# Minibinder substitutions against a Nocardia SnoaL-like protein

The target is a SnoaL-like protein from Nocardia.

Target sequence: MTTSTRTNAELAQAWLDALDNVDNFAPLCAPGAQVWHSNDNIWISFEKAIENVHTVGGLPTMTNRRFTVTDDGFLVQFSGELNGQKIHNTIIVRTENGFATHAEEYIGLELDPAVLGTVSNA

Starting binder: GREERLLKLAARAFAFLILEEGMTYNEIRERAEADEESFDRLVRLIRRALPGDVSEEDARDILEKVAAMVSYGFGQVYVVSYLKEQRRERRRR

Predicted structure:
Amino acid sequence: MTTSTRTNAELAQAWLDALDNVDNFAPLCAPGAQVWHSNDNIWISFEKAIENVHTVGGLPTMTNRRFTVTDDGFLVQFSGELNGQKIHNTIIVRTENGFATHAEEYIGLELDPAVLGTVSNA
Amino acid sequence: GREERLLKLAARAFAFLILEEGMTYNEIRERAEADEESFDRLVRLIRRALPGDVSEEDARDILEKVAAMVSYGFGQVYVVSYLKEQRRERRRR
Repeated sequence: MTTSTRTNAELAQAWLDALDNVDNFAPLCAPGAQVWHSNDNIWISFEKAIENVHTVGGLPTMTNRRFTVTDDGFLVQFSGELNGQKIHNTIIVRTENGFATHAEEYIGLELDPAVLGTVSNA
Repeated sequence: GREERLLKLAARAFAFLILEEGMTYNEIRERAEADEESFDRLVRLIRRALPGDVSEEDARDILEKVAAMVSYGFGQVYVVSYLKEQRRERRRR
């Protein structure tokens, strides 16, 4: 098997492409790979993360996709919209031997002042 | 269809647990995943935010969707959507 020989740049592009079909994340990940999301500060397996995406009906269409290769792997950036709420995300991925081992996903909400007033009054 | 409706109800139930019941994401996930008794209690709790005609099978499916939303990464969008709807309802008589 030579799947472990892909570069971090190739892996980063495959990662961005998998945003359109989350089942394609599985072959990019090492056994036991985990993902963290900024919204709950919890690490879960990639298998569970993919299952969760299917349960909620998929990912929104993502735009502005780009990556940067890092010393320890890569990061990807992209934007989307869910239920009328624009989002801007960064995922920092650590790799070993051509496979992702850890991913940290930071999720930014694009808010306007009116929404901030609503949240602050809760 | 049915799946779209249940997803909308799940988003409302999720926001209810966070905003009305004051549960953390971790508390919701742990109770939904711990055992059948904890799951059943959480189903009964979310029924307070669901229409009265929702079947037991659909309510359980809704809670499974809520548990996925907790760890989905974009789950906070559902809370913001709920707050926007509550603000809109307060503006109407």

All structures are computed, and every effect comes from comparing predicted interfaces rather than from measurement.

## Y25→F, E64→R and Y72→T

Y25→F, E64→R and Y72→T versus the starting binder: stronger predicted binding. In helix 4, Y72 had lain against target V53, V56 and L59 and hydrogen-bonded to G58's backbone; the smaller threonine met N52 and V56. Positions 25 and 64 kept their contacts, while binder R29 gained a salt bridge to target D40. All three were carried forward, their individual contributions unresolved.

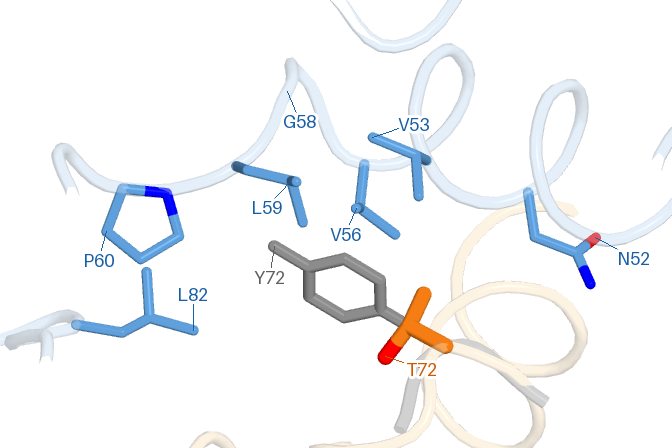
Y72→T, old side chain gray and new orange, with target residues including N52, V53, V56 and L59 in blue. In every panel, a dashed line is a polar contact in that particular model; the text counts only contacts that most of the models share.

## M69→Q, S71→V and S81→R

The predicted consequence of M69→Q, S71→V and S81→R was greatly weakened binding. The variant could not be placed reliably, leaving no contacts to interpret. Binder S71 had sat near target H37, D40, I44 and N52, where branched valine may not fit.

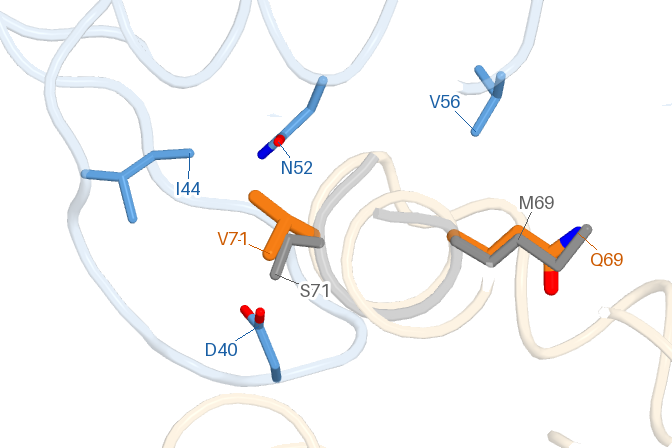
S71→V and M69→Q with target D40, I44, N52 and V56.

## L7→V, R64→K and Q76→E

With L7→V, R64→K and Q76→E, predicted binding improved. In helix 5, E76 kept glutamine's contact with target L109 and added N39, a plausible polar partner. Binder V7 drew back from target V56, and K64, like arginine, only grazed T55. Binder S71 regained a backbone hydrogen bond to target H37. All three were kept.

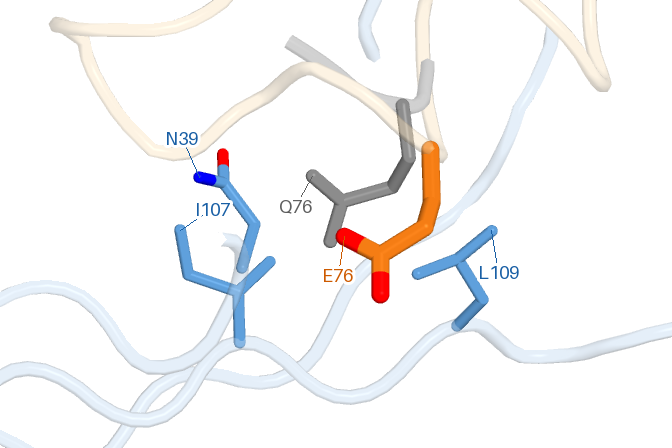
Q76→E with target N39, I107 and L109.

## V7→L and S71→G

The computed effect of V7→L and S71→G on binding was favorable. Leucine restored helix 1's packing against target V56. Binder G71 kept the backbone hydrogen bond to target H37 and added one to N52, perhaps because losing the side chain allowed a closer approach. Both joined the best design so far.

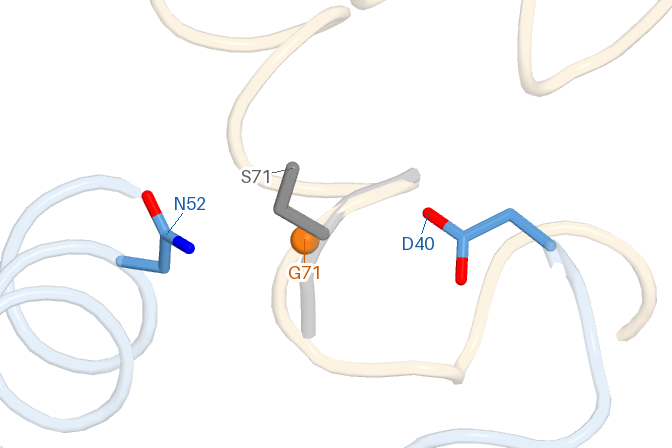
S71→G with target D40 and N52.

## R29→P, F74→L and E76→A

For the R29→P, F74→L and E76→A variant, the modelled interface bound worse. Proline, a poor fit for helix 2, gave up the salt bridge to target D40. In helix 5, L74 kept target L82 and I107 but lost L59, I87 and a backbone bond to N39; A76 lost L109. Any of these could have contributed.

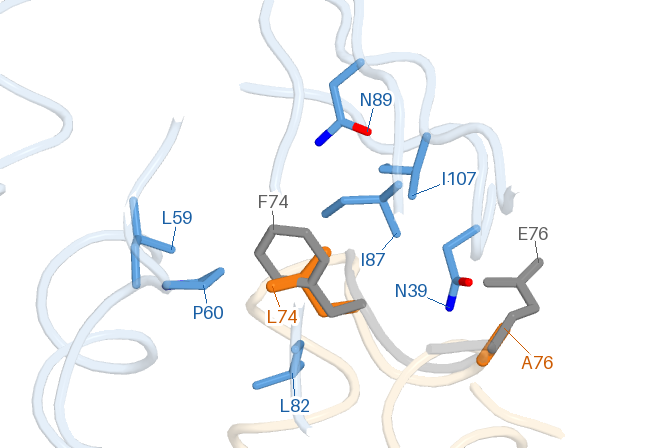
F74→L and E76→A with target residues including N39, L59, L82, I87 and I107.

## G73→E and E76→Y

The G73→E and E76→Y variant was predicted to bind the target far worse. In the loop between helices 4 and 5, E73 brought a negative charge near target E105, suggesting repulsion. Y76 added contact with target I107, but binder R29 lost its hold on target D40 and I42.

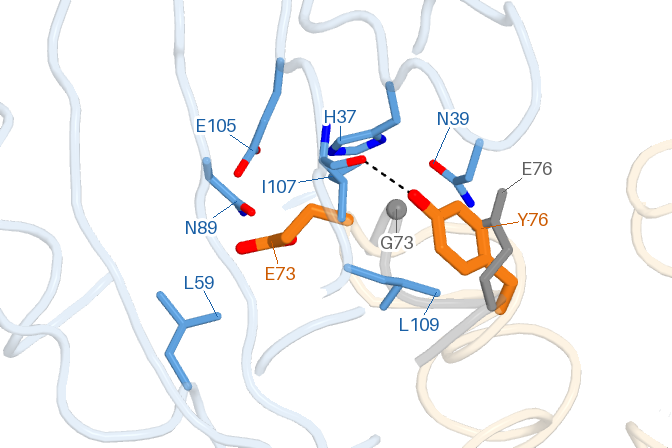
G73→E and E76→Y with target residues including H37, N39, E105 and I107.

## F25→A, R29→S and G71→N

F25→A, R29→S and G71→N versus the best design so far: much weaker predicted binding. In helix 2, A25 traded target N39 for D40, and S29 lost the D40 salt bridge. Binder N71 kept the backbone bond to target H37 but not N52, consistent with limited room there.

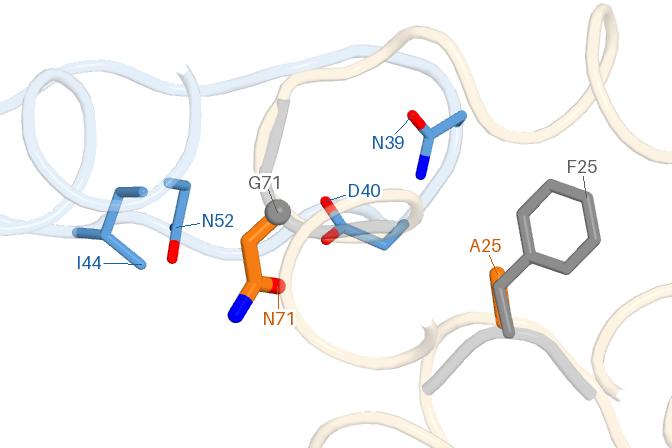
G71→N and F25→A with target N39, D40, I44 and N52.

## E33→V, Y78→Q and S81→P

E33→V, Y78→Q and S81→P sharply weakened predicted binding. Valine removed helix 2's salt bridge to target K48, and Q78 exchanged packing on target L82 for a hydrogen bond to N83. Proline may have distorted helix 5, where binder F74 and G75 lost their backbone bonds to target N39.

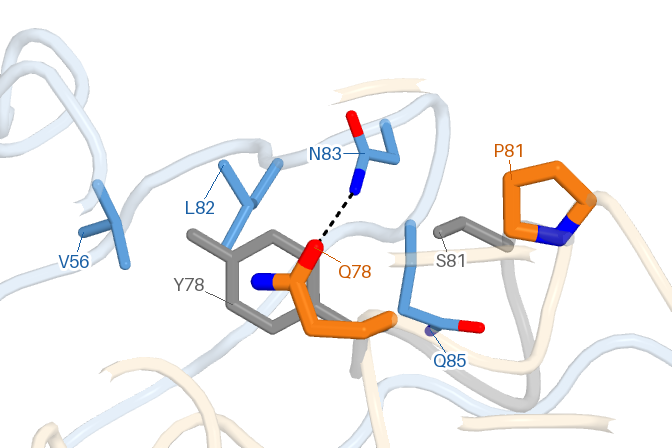
Y78→Q and S81→P with target V56, L82, N83 and Q85.

## F74→K and R90→I

With F74→K and R90→I, predicted binding held steady. Binder K74 lost target L59 and I87 but kept L82, I107 and the backbone bond to N39; its long aliphatic stem may have partly replaced the ring. Binder position 90 lost only a marginal contact with target T118. Neither was kept.

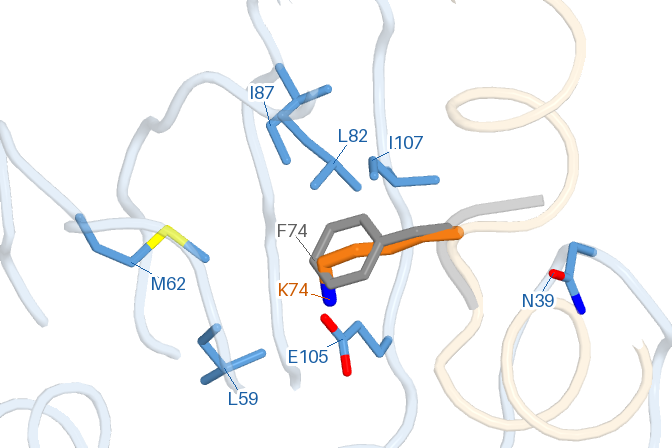
F74→K with target residues including N39, L59, L82, I87 and I107.

## K65→E and R87→P

The computed effect of K65→E and R87→P was unfavorable. In helix 4, position 65 only brushed target T55 and V56 with either charge. Proline removed binder R87's hydrogen bond to target T118 and may have disturbed the end of helix 5.

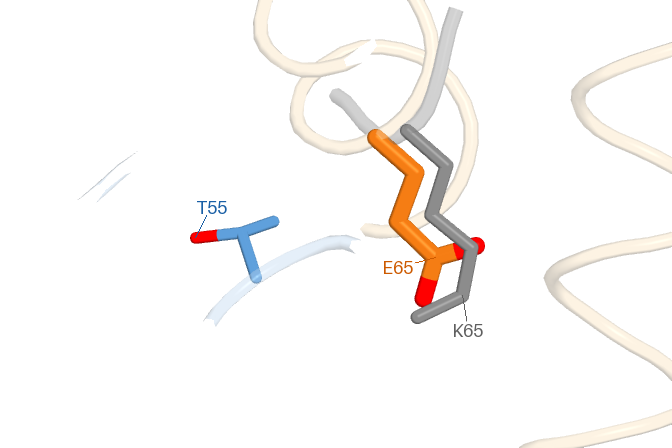
K65→E with target T55.

## E3→Q and L83→R

For the E3→Q and L83→R variant, the modelled interface bound essentially no differently. Binder position 3 made no lasting contact either way, and position 83 lost only a light touch on target T118 and V119. Both appeared peripheral, and neither was kept.

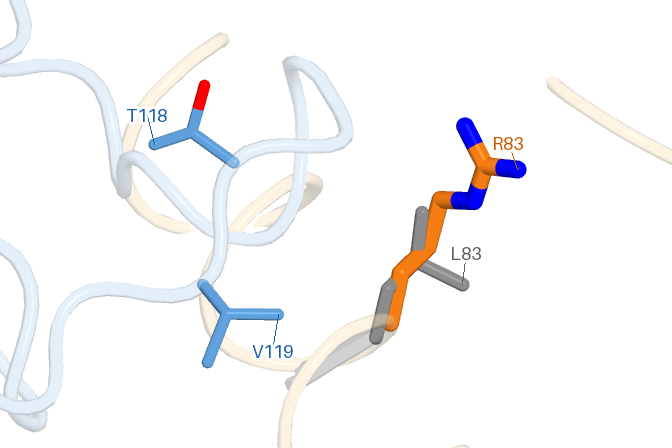
L83→R with target T118 and V119.

## F74→M and R90→T

The F74→M and R90→T variant was predicted to bind about as well as the best design so far. Flexible, hydrophobic M74 lost target L59 and I107 but retained L82, I87 and the N39 backbone bond, again suggesting that the ring was dispensable. T90 lost arginine's faint contact with target T118. Neither was adopted.

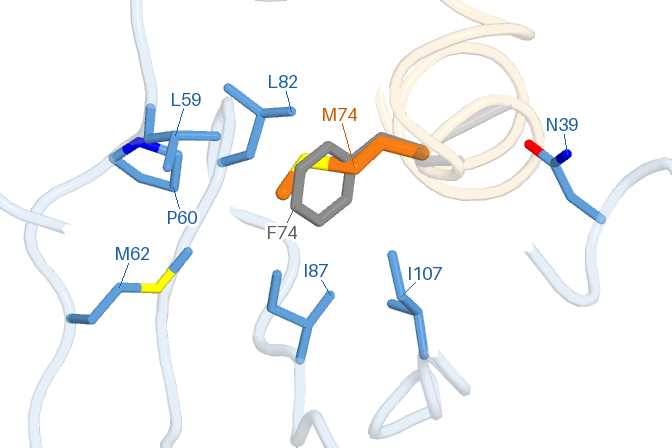
F74→M with target residues including N39, L59, L82, I87 and I107.

## L7→V, R29→Y and E33→Q

L7→V, R29→Y and E33→Q versus the best design so far: roughly equivalent predicted binding. The salt bridges to target D40 and K48 both disappeared, and binder V7 loosened from target V56. Y29 lay against target I42 and I44, possibly compensating through hydrophobic contact. None was kept.

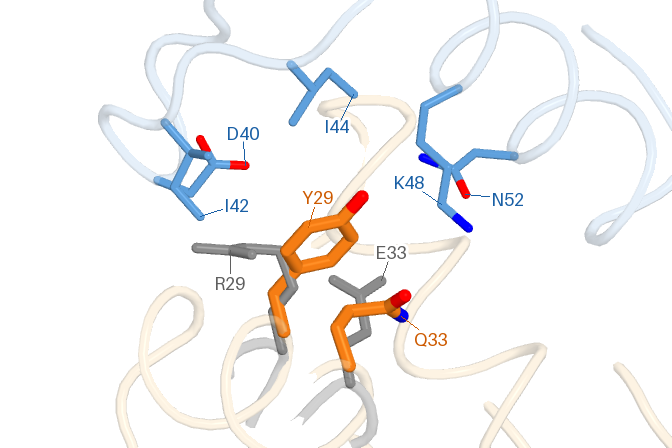
R29→Y and E33→Q with target D40, I42, I44, K48 and N52.

## N26→K, R29→F and V77→M

The predicted consequence of N26→K, R29→F and V77→M was weakened binding. Binder K26 still met target I42, and F29 covered I42 and I44 as tyrosine had. The longer M77 gained target E81 but lost L109. It may have shifted helix 5, since binder F74 lost target L82 and its N39 backbone bond.

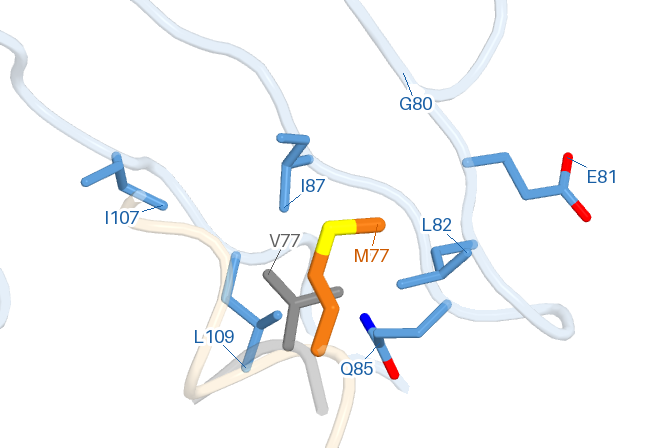
V77→M with target residues including E81, L82, Q85, I87 and L109.

## K65→E, T72→V and R87→Q

With K65→E, T72→V and R87→Q, predicted binding weakened. Binder V72, shaped like threonine but lacking its hydroxyl, kept target H37, N52 and V53 but lost V56. Q87 lost the hydrogen bond to target T118, while E65 remained marginal. As earlier, positions 65 and 87 changed together, so their effects could not be separated.

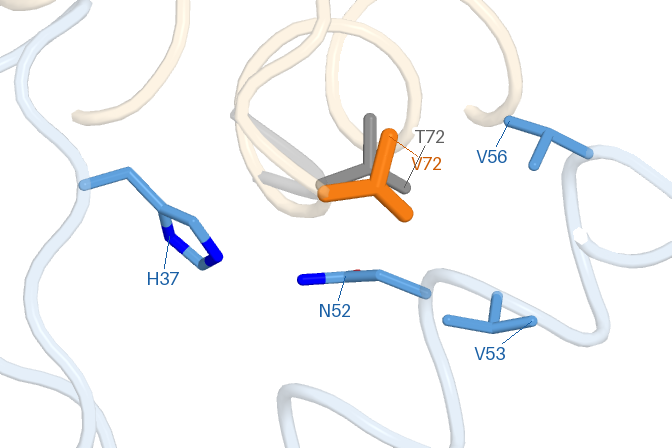
T72→V with target H37, N52, V53 and V56.

## L19→K, R29→W and L83→M

The computed effect of L19→K, R29→W and L83→M was about null. Binder W29 lost the salt bridge to target D40 but spread across I42, I44, K48 and N52, perhaps an even trade. Positions 19 and 83 lost only faint contacts around target V119. None was retained.

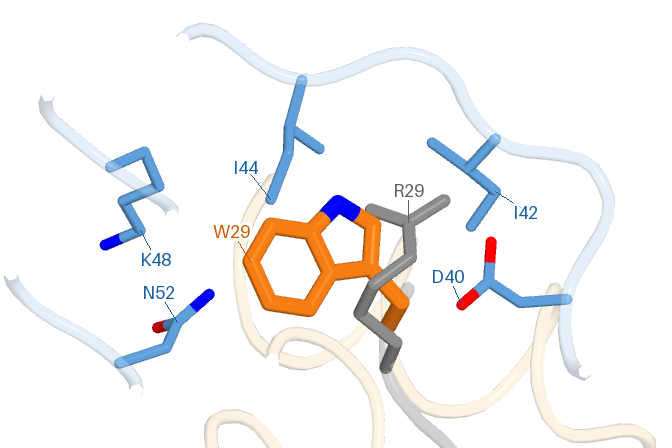
R29→W with target D40, I42, I44, K48 and N52.

## L19→V, N26→Q and E76→Q

For the L19→V, N26→Q and E76→Q variant, the modelled interface bound far worse. Binder V19 lost a faint contact with target V119, and Q26 still met I42. Q76 kept target L109 but lost N39, as did the backbones of binder F74 and G75; the salt bridge to target D40 also broke. The N39 region may have loosened, though the contacts hardly explain so large a drop.

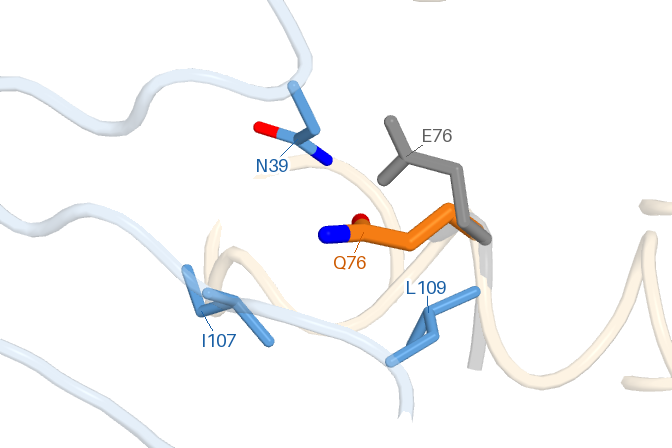
E76→Q with target N39, I107 and L109.

## The best design

The best design overall came from the V7→L and S71→G variant and differed from the start by Y25→F, E64→K, S71→G, Y72→T and Q76→E. It was predicted to bind far better than the start, with a confidently modelled interface.

Final binder: GREERLLKLAARAFAFLILEEGMTFNEIRERAEADEESFDRLVRLIRRALPGDVSEEDARDILKKVAAMVGTGFGEVYVVSYLKEQRRERRRR

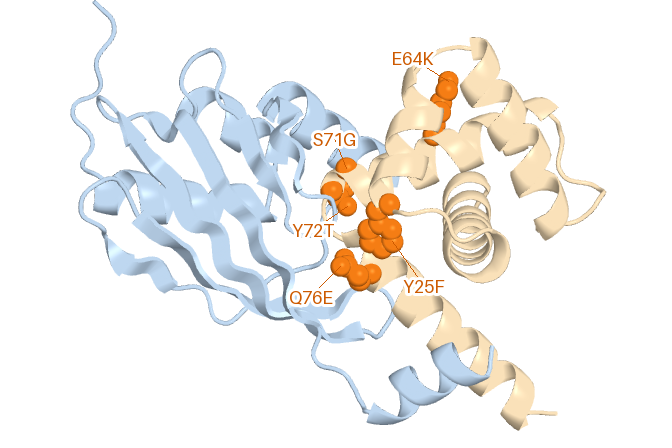
The final complex, target pale blue and binder pale orange, with side chains that differ from the start as orange spheres.

## What this target wants from a binder

The predictions favored a close backbone fit of binder positions 70–75 against target H37, N39 and N52, with glycine at 71 and 73, threonine at 72 and glutamate at 76. Binder F74, V77, Y78 and V80 covered the hydrophobic surface around target L82, I87, I107 and L109. Position 74 tolerated methionine or lysine, whereas leucine appeared only in a variant with weaker predicted binding.

Around this core, the favored design paired binder R29 with target D40, E33 with K48, and R87 with T118. Tyrosine or tryptophan could replace R29 without net gain, and binder positions 3, 83 and 90 seemed permissive.

The predictions argued against larger side chains at binder position 71, an acid near target E105, prolines in the contacting helices and loss of E76. Because substitutions always came in groups, these preferences remain inferences.